Student: How does an antibody grip a helical surface where greasy isoleucine, valine and phenylalanine side chains lie among charged glutamates and lysines?

Tutor: It has to cover the nonpolar groups without stranding charges away from water. Here that surface belongs to a site-specific integrase from Bacillus, possibly just one domain of it. All structures and outcomes are model predictions, so experiments might disagree.

Student: The target sequence is: MKKSDIELEVFKIFLFEEGKRPNTVEDYSRHIRNFHQWLITEGGSIQEITRYDSQQYINFLSIQGNQATTITPKYSAILAYTKFIGKEELLTHIKRPEVRHIRNISPKSLSKKQRN

The starting antibody Fv is: VH: QVQLVESGGGVVKPGGSLRVSCVVSGFRFDLLIMHWVRQAPGKGLEWVSSIELLEGTKNYAESVKGRFTISRDNAKNSLYLQMNSLRAEDTAVYYCARDSPKGAFEKWFDPWGQGTLVTVSS VL: QAVVTQPPSVSGAPGQRVIISCTGSGSNIGAGNDVHWYQQLPGTAPKLLIYGNNKRPSGVPDRFSGSKSGTSASLAITGLQAEDEADYYCQSTDSSSRLVFGGGTKLTVL

Here is the predicted structure of the unmutated complex.
């Protein structure tokens, strides 16, 4: 079993103890697996997730044309995960983008993240 | 809810051996980090030993290293502490405690068992 | 290596505010490690009271609060009640990831 798979199984325990229903636990775990995969593809580190990474993923989901009903559960999963790793502040200043603003958002246009 | 129940305490002579156990109810015991913490009568809390997820790394306080062995049986949801070469200063209530199920390095104990008394006396 | 210390006892009258200190060093609290607090009522096992310096688990009244500054941490209890009479322990980790407890503080309600 990969170490990343073990962490996600421990995350499920955390979610159960927070009172999440079984289907929600499975969905959140899958959403975090997808976020980790995206982060690796973008050259980031699962061990050092940043506020920039979190914002870029939400922007990515919006640019892909996902509706708010699709983005909201993924945002909720990331919020729960930041509580799990003790870094809730990673999402405190991130707003979910409005659909009208998608045209004005350039993927990977944040210059400071590319230097980091 | 997760519950921890210790057993196996008793009276033993100096130099003797004793094994205390902790049975853990709850989901996925194999994914819990577990600890032993002891408290001598009228004294404070002293960390004794830990065992990582699955059959992971074992750690010991210097005062018990070489004499105590922590182990787990994940199929029986059980944690063990084998105590050899016991000394009078090992007299204490022995608690098992679960490390928080968090992905960070910030470790605290919740919940705790009710403890089992080990008395080392002539 | 480093020891965290607590006063052996504190006391207060009902309704008063008391503070229990937890003093460490640069190798534990001063290295940025969090402080956790446990309450041990007479004849019972310890119970988590404060985690992550200042967070309360569900069921812990808001008259219990924690803080950390520099190499020290504090537990504050306001509106002191008779049932608060207990031993209180702080806990942190050192720079070698070893677990350290304070020596405990006996709170007496007068």
């Amino acid at each position: 079993m990969k170490k990343s798979d073990i962490e996600l199984e421990v995350f499920k325990i955390f979610l159960f103890e927070e009172g999440k229903r079984p289907n929600t636990v499975e969905d959140y775990s899958r959403h975090i697996r997808n976020f980790h995969q995206w982060l690796i593809t973008e050259g980031g580190s699962i061990q050092e997730i940043t506020r920039y990474d979190s914002q870029q993923y939400i922007n990515f989901l919006s640019i892909q044309g996902n509706q708010a009903t699709t983005i909201t559960p993924k945002y909720s999963a990331i919020l729960a995960y930041t509580k799990f790793i003790g870094k809730e502040e990673l999402l405190t200043h991130i707003k979910r983008p409005e659909v009208r603003h998608i045209r004005n958002i350039s993927p990977k246009s944040l210059s400071k993240k590319q230097r980091n | 809810q997760v519950q921890l129940v210790e057993s196996g305490g008793g009276v033993v002579k100096p130099g003797g051996s004793l094994r205390v156990s902790c049975v853990v109810s709850g989901f996925r015991f194999d994914l819990l980090i577990m600890h032993w913490v002891r408290q001598a009568p009228g004294k404070g809390l002293e960390w004794v030993s830990s065992i990582e997820l699955l059959e992971g790394t074992k750690n010991y306080a210097e005062s018990v290293k070489g004499r105590f062995t922590i182990s787990r049986d994940n199929a029986k949801n059980s944690l063990y502490l084998q105590m050899n070469s016991l000394r009078a200063e090992d007299t204490a209530v022995y608690y098992c405690a679960r490390d928080s199920p968090k992905g960070a390095f910030e470790k605290w104990f919740d919940p705790w068992g009710q403890g089992t008394l080990v008395t080392v006396s002539s | 290596q480093a020891v965290v210390t607590q006063p052996p006892s504190v006391s207060g009258a009902p309704g008063q505010r008391v503070i229990i200190s937890c003093t460490g060093s640069g190798s534990n609290i001063g290295a940025g490690n969090d402080v956790h607090w446990y309450q041990q009522l007479p004849g019972t096992a310890p119970k988590l009271l404060i985690y992550g310096n200042n967070k309360r688990p569900s069921g812990v009244p808001d008259r219990f609060s924690g803080s950390k500054s520099g190499t020290s941490a504090s537990l504050a209890i306001t509106g002191l009640q008779a049932e608060d009479e207990a031993d209180y322990y702080c806990q942190s980790t050192d720079s070698s990831s070893r677990l350290v407890f304070g020596g405990g503080t006996k709170l007496t309600v007068l």

Numbering runs sequentially along the heavy chain (HC), light chain (LC) and target. Where does the antibody sit?

Tutor: In CDR-H1, HC F27 rests on target I13 and F16, HC R28 pairs with target E9, and HC L31 covers target E9, V10 and I13. CDR-H3 reaches target F14, E17 and F84. Each step is compared with the parent, the best design so far.

Student: The first mutation is HC K102F, in CDR-H3, where lysine lies against target F14 and F84. Gain or loss?

Tutor: A large predicted loss, with no reliable pose. A ring looks suited to those aromatic neighbours, but lysine's flexibility or charge may matter more.

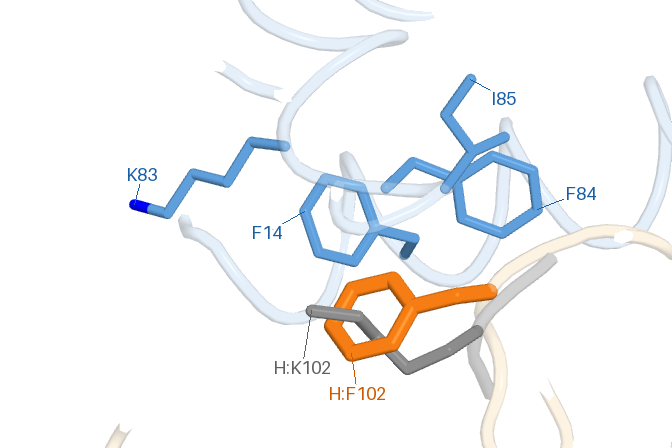
HC K102F is shown near target F14, K83, F84 and I85, with the old side chain gray, the new one orange and target residues blue. These views use one predicted model apiece and draw its polar contacts as dashes; the description keeps to bonds found in a majority of the models.

Student: HC F27Y/K102L changes that lysine and the ring on target I13 and F16. Better binder or worse?

Tutor: Much worse, the model predicts, and the complex is again uncertain. Either mutation could be responsible, though both steps remove the charge at HC 102.

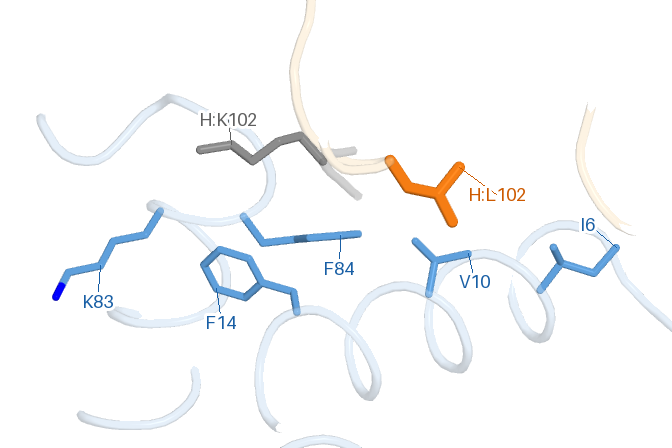
HC K102L is overlaid on the parent's pose near target F14, K83 and F84.

Student: HC R98 in CDR-H3 forms a salt bridge with target E17. How does binding shift with R98K?

Tutor: Sharply downward in the prediction, with no dependable placement. The charge remains, so arginine's reach and broad hydrogen-bonding tip probably matter.

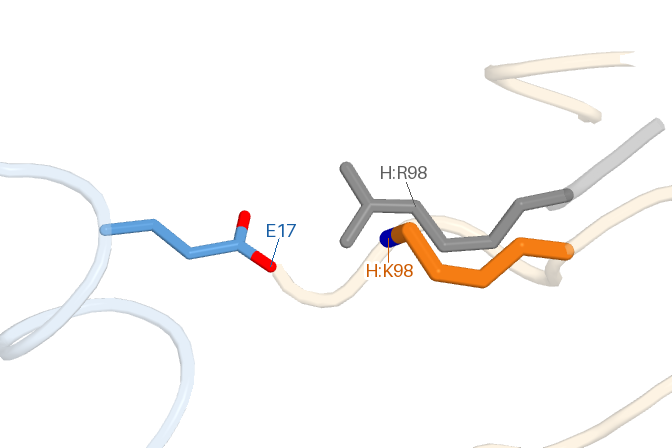
HC R98K is shown beside target E17.

Student: HC K102R/A104K replaces the lysine on target F14 and F84 and an alanine grazing target I85. Is that a gain?

Tutor: A predicted gain, and it becomes the parent. HC R102 keeps the aromatic contacts and hydrogen-bonds to the target K83 backbone, while HC K104 settles against target I85. Long cationic side chains can offer both packing and a polar tip, but I cannot divide the credit.

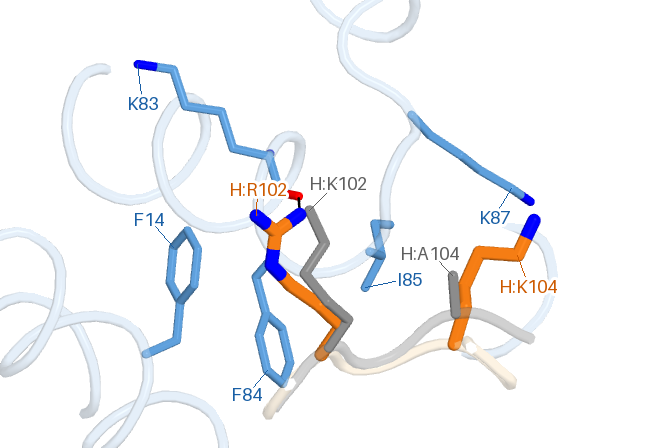
HC K102R/A104K is shown with target F14, K83, F84, I85 and K87.

Student: In this parent, HC F27 only brushes target I13. Does F27Y alone make a better or worse binder?

Tutor: A better one by prediction, so it carries forward. Tyrosine lies against both target I13 and F16, perhaps seating the ring better while its hydroxyl stays solvated. That suggests K102L was the trouble in the earlier pair.

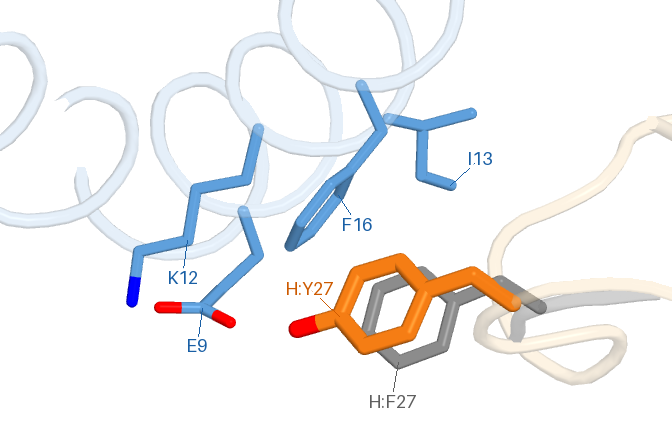
HC F27Y is shown with target E9, K12, I13 and F16.

Student: HC R28 now bridges to target E9 and leans on target I13. Does R28K shift binding?

Tutor: Predicted binding drops. Lysine retains the salt bridge but loses the contact with target I13, so arginine seems to supply packing as well as charge.

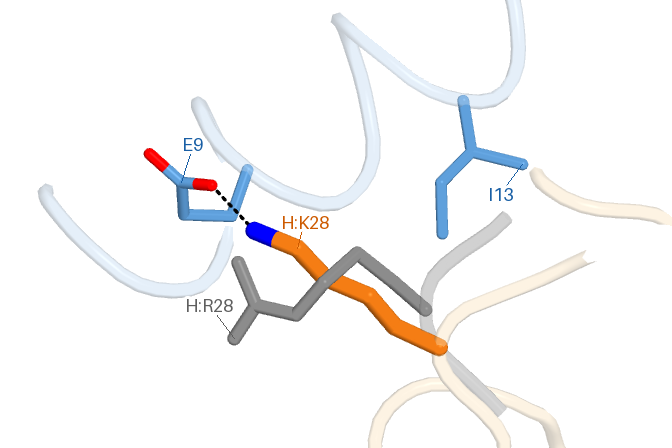
HC R28K is shown beside target E9 and I13.

Student: And HC R28Y, putting a ring in place of that arginine: gain or loss?

Tutor: A heavy computed loss, without a trustworthy pose. Tyrosine might pack, but it cannot form a salt bridge with target E9.

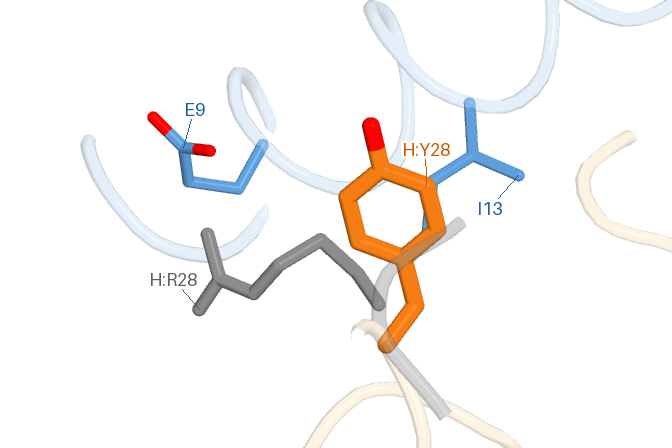
HC R28Y is shown beside target E9 and I13.

Student: HC G103 makes a backbone-to-backbone hydrogen bond with target F84, and HC K104 now rests on target Q47. Is G103K/K104A better or worse?

Tutor: Far worse in the model. Yet HC K103 keeps the backbone bond, packs against target E7, F84 and I85, forms a salt bridge with E7 and hydrogen-bonds to target Q47. HC A104 merely skims target F84 and I85. The added contacts don't explain the result; losing glycine's backbone freedom or HC K104 may be costly.

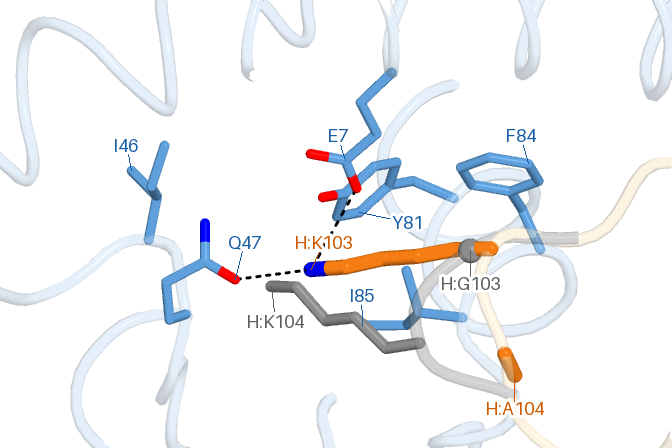
HC G103K/K104A is shown with target E7, Q47, F84 and I85.

Student: HC R28S/K104A shortens the side chains on target E9 and I13 and on target Q47. Which way does binding move?

Tutor: The prediction falls steeply, and no convincing pose emerges. Serine cannot replace the salt bridge, consistent with HC R28Y, although K104A may contribute.

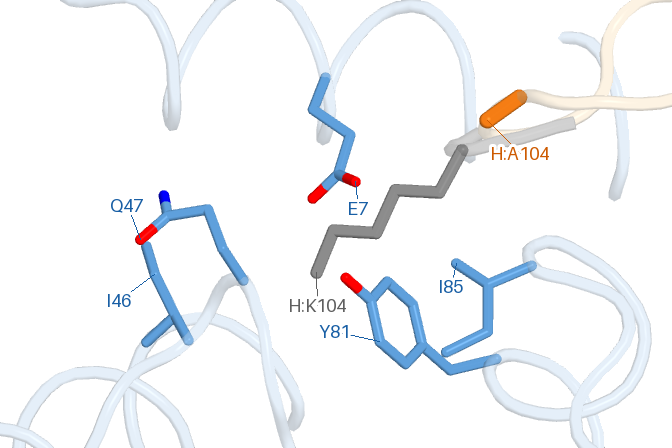
HC K104A is shown near target E7, Q47 and I85.

Student: HC R102M/K104H alters the arginine on target F14, F84 and the K83 backbone, plus the lysine on target Q47. Gain or loss?

Tutor: A large modelled loss. Methionine keeps the aromatic packing but lacks the hydrogen bond. Histidine bonds to target E7 and contacts target I85. Apparently these do not compensate for giving up the positive side chains.

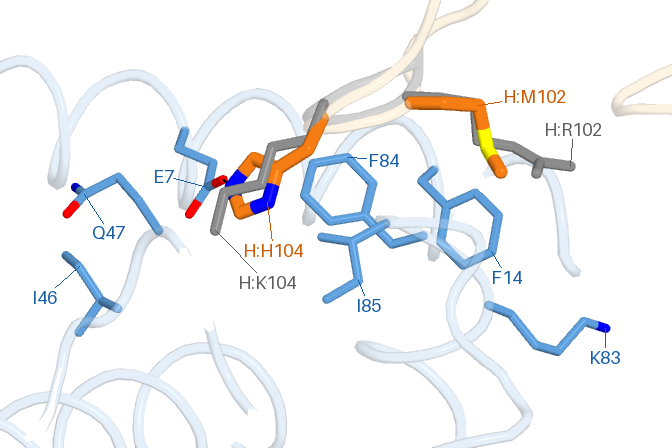
HC R102M/K104H is shown with target E7, F14, K83, F84 and I85.

Student: Does HC G103E/K104G, at the glycine bonded to target F84 and the lysine on target Q47, improve the binder?

Tutor: It is predicted to be much worse. Glutamate preserves the backbone bond and packs on target E7, F84 and I85, but brings its negative charge close to E7. HC G104 hardly reaches target I85, while HC L32 gains contact with target I13. Repulsion may hurt, but lysine at HC 103 also fared badly, and both variants sacrifice G103 and K104.

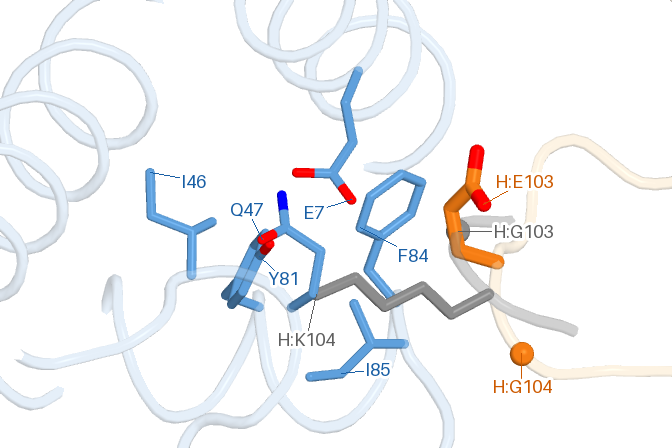
HC G103E/K104G is shown with target E7, Q47, F84 and I85.

Student: HC L54F/R102Q changes a CDR-H2 leucine grazing target I6, and the arginine on target F14, K83 and F84. How does binding respond?

Tutor: It falls a long way in the model. Phenylalanine packs on target I6, HC L31 and F105 pick up target V10, and glutamine retains arginine's packing and hydrogen bond. Contacts don't account for this. The missing charge is a suspect, though L54F is not tested separately.

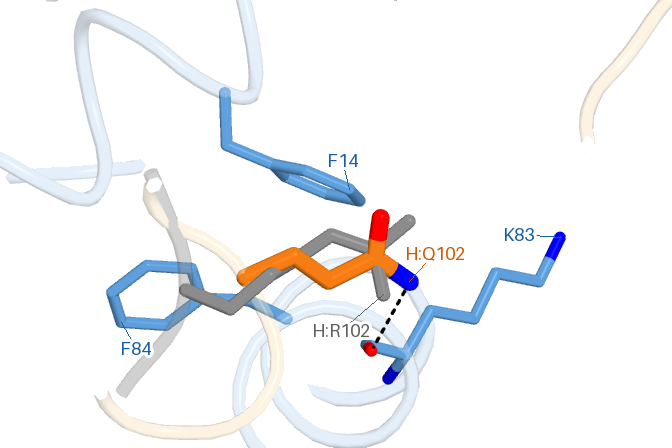
HC R102Q is shown with target F14, K83 and F84.

Student: HC L32I/R102S replaces that same arginine and a CDR-H1 leucine just touching target I13. Gain or loss?

Tutor: A major predicted loss. Isoleucine makes no lasting contact. Serine hydrogen-bonds to the target F84 backbone but gives up the aromatic packing, and HC K104 gains target G86. Serine is plausibly too short, besides being neutral.

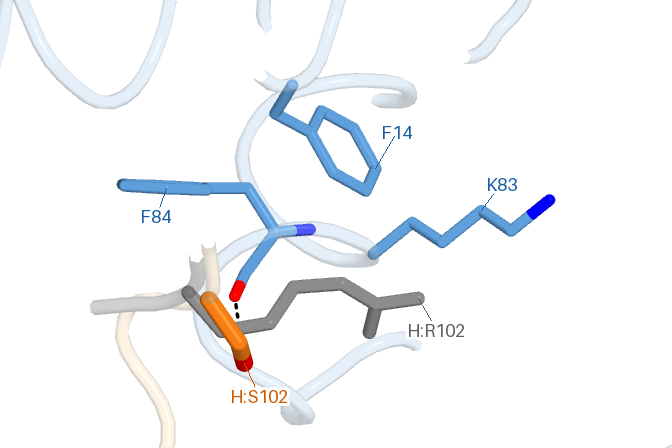
HC R102S is shown with target F14, K83 and F84.

Student: HC Y27H/R98E changes the ring on target I13 and F16 and the partner of target E17. Better or worse?

Tutor: Far worse computationally, with the pose unresolved. Glutamate would probably repel target E17, and histidine offers less nonpolar surface; their effects cannot be separated.

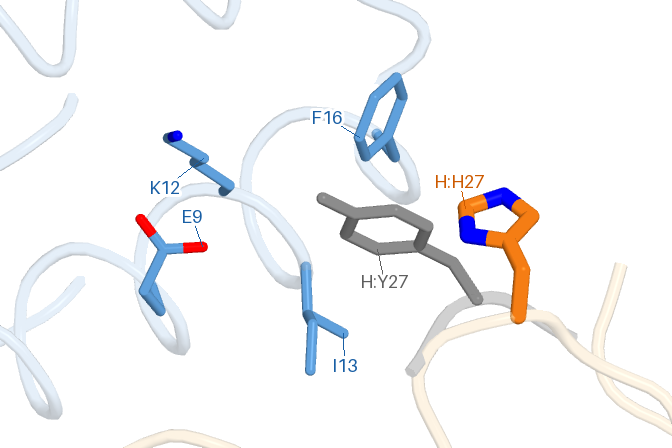
HC Y27H is overlaid on the parent's pose near target E9, K12, I13 and F16.

Student: HC Y27V/L31H replaces that tyrosine and the leucine on target E9 and I13. Does binding shift?

Tutor: Strongly downward, as modelled, leaving no credible pose. A smaller residue and a more polar one together likely weaken the cover over target I13.

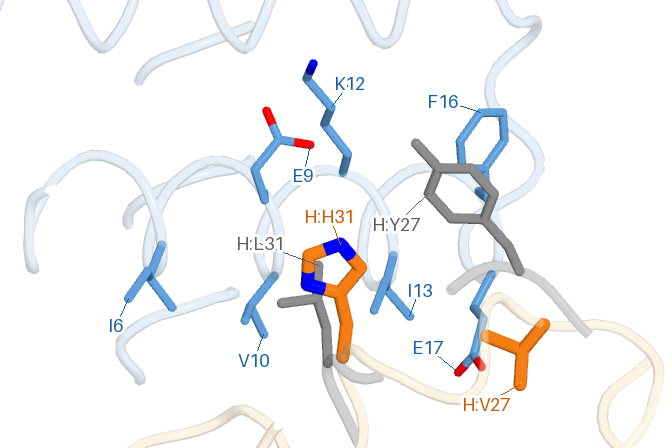
HC Y27V/L31H is overlaid on the parent's pose near target E9, V10, I13 and F16.

Student: HC P101 in CDR-H3 also sits on target I13. Is P101R a gain or a loss?

Tutor: A severe predicted loss, with no settled pose. A long, charged side chain probably fits poorly against this nonpolar spot.

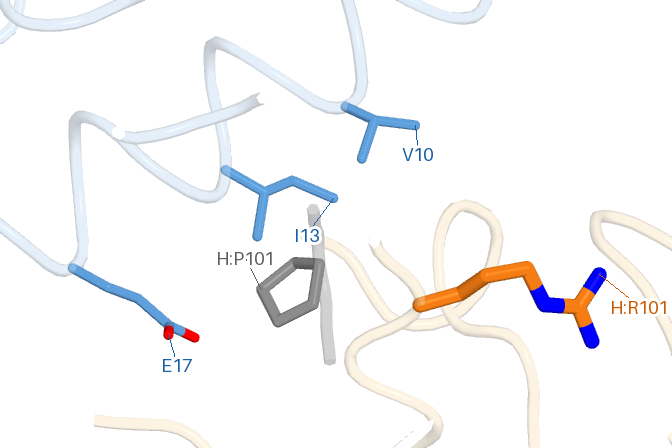
HC P101R is overlaid on the parent's pose near target V10, I13 and E17.

Student: HC P101I/F105S changes that proline and a phenylalanine resting on target G86. Better binder or worse?

Tutor: Better, the model says, and both mutations stay. Isoleucine spans target I13 and F14, while serine makes no persistent contact. HC L31 regains target V10, and HC R102 loses its bond to the target K83 backbone, so that bond seems dispensable. Broader hydrophobic packing may explain the gain, but neither mutation is isolated.

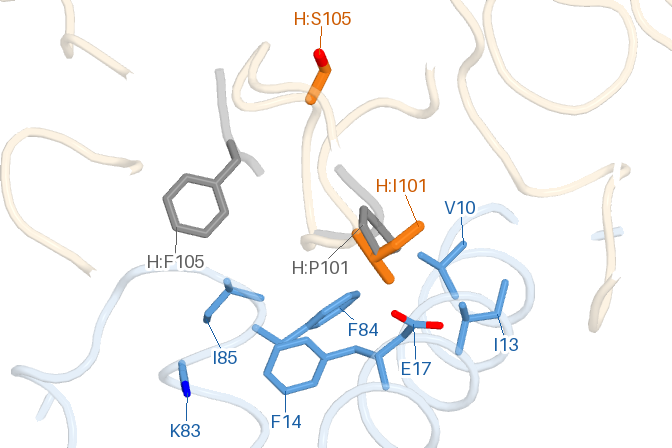
HC P101I/F105S is shown with target V10, I13, F14, F84 and I85.

Student: Which design is best overall?

Tutor: This last one, HC F27Y/P101I/K102R/A104K/F105S, with the LC unchanged. It is predicted to bind far better than the start, with a confidently modelled interface: VH: QVQLVESGGGVVKPGGSLRVSCVVSGYRFDLLIMHWVRQAPGKGLEWVSSIELLEGTKNYAESVKGRFTISRDNAKNSLYLQMNSLRAEDTAVYYCARDSIRGKSEKWFDPWGQGTLVTVSS VL: QAVVTQPPSVSGAPGQRVIISCTGSGSNIGAGNDVHWYQQLPGTAPKLLIYGNNKRPSGVPDRFSGSKSGTSASLAITGLQAEDEADYYCQSTDSSSRLVFGGGTKLTVL

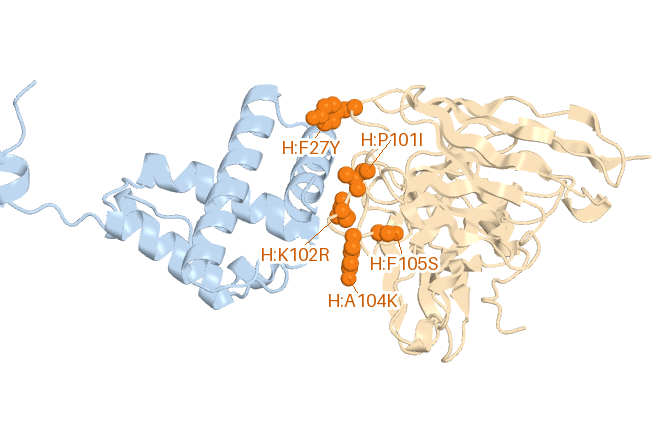
The final complex is shown with the target pale blue, the binder pale orange and side chains differing from the start as orange spheres.

Student: So what does this target want?

Tutor: The predictions favor hydrophobic cover around target I13: HC Y27 reaching target F16, HC L31 reaching target V10, and HC I101 reaching target F14, with HC L53 nearby on target I6. They favor arginine over lysine at HC 28 and 98, facing target E9 and E17. HC 102 seems to need a long positive side chain against target F14 and F84, followed by glycine at HC 103 bonding to the F84 backbone. HC K104 is worth keeping, though its own contribution is unresolved.

They disfavor neutral residues at HC 102, arginine at HC 101, and acids facing the target's glutamates. Extra contacts alone are a poor guide, since several variants gain them while predicted binding falls.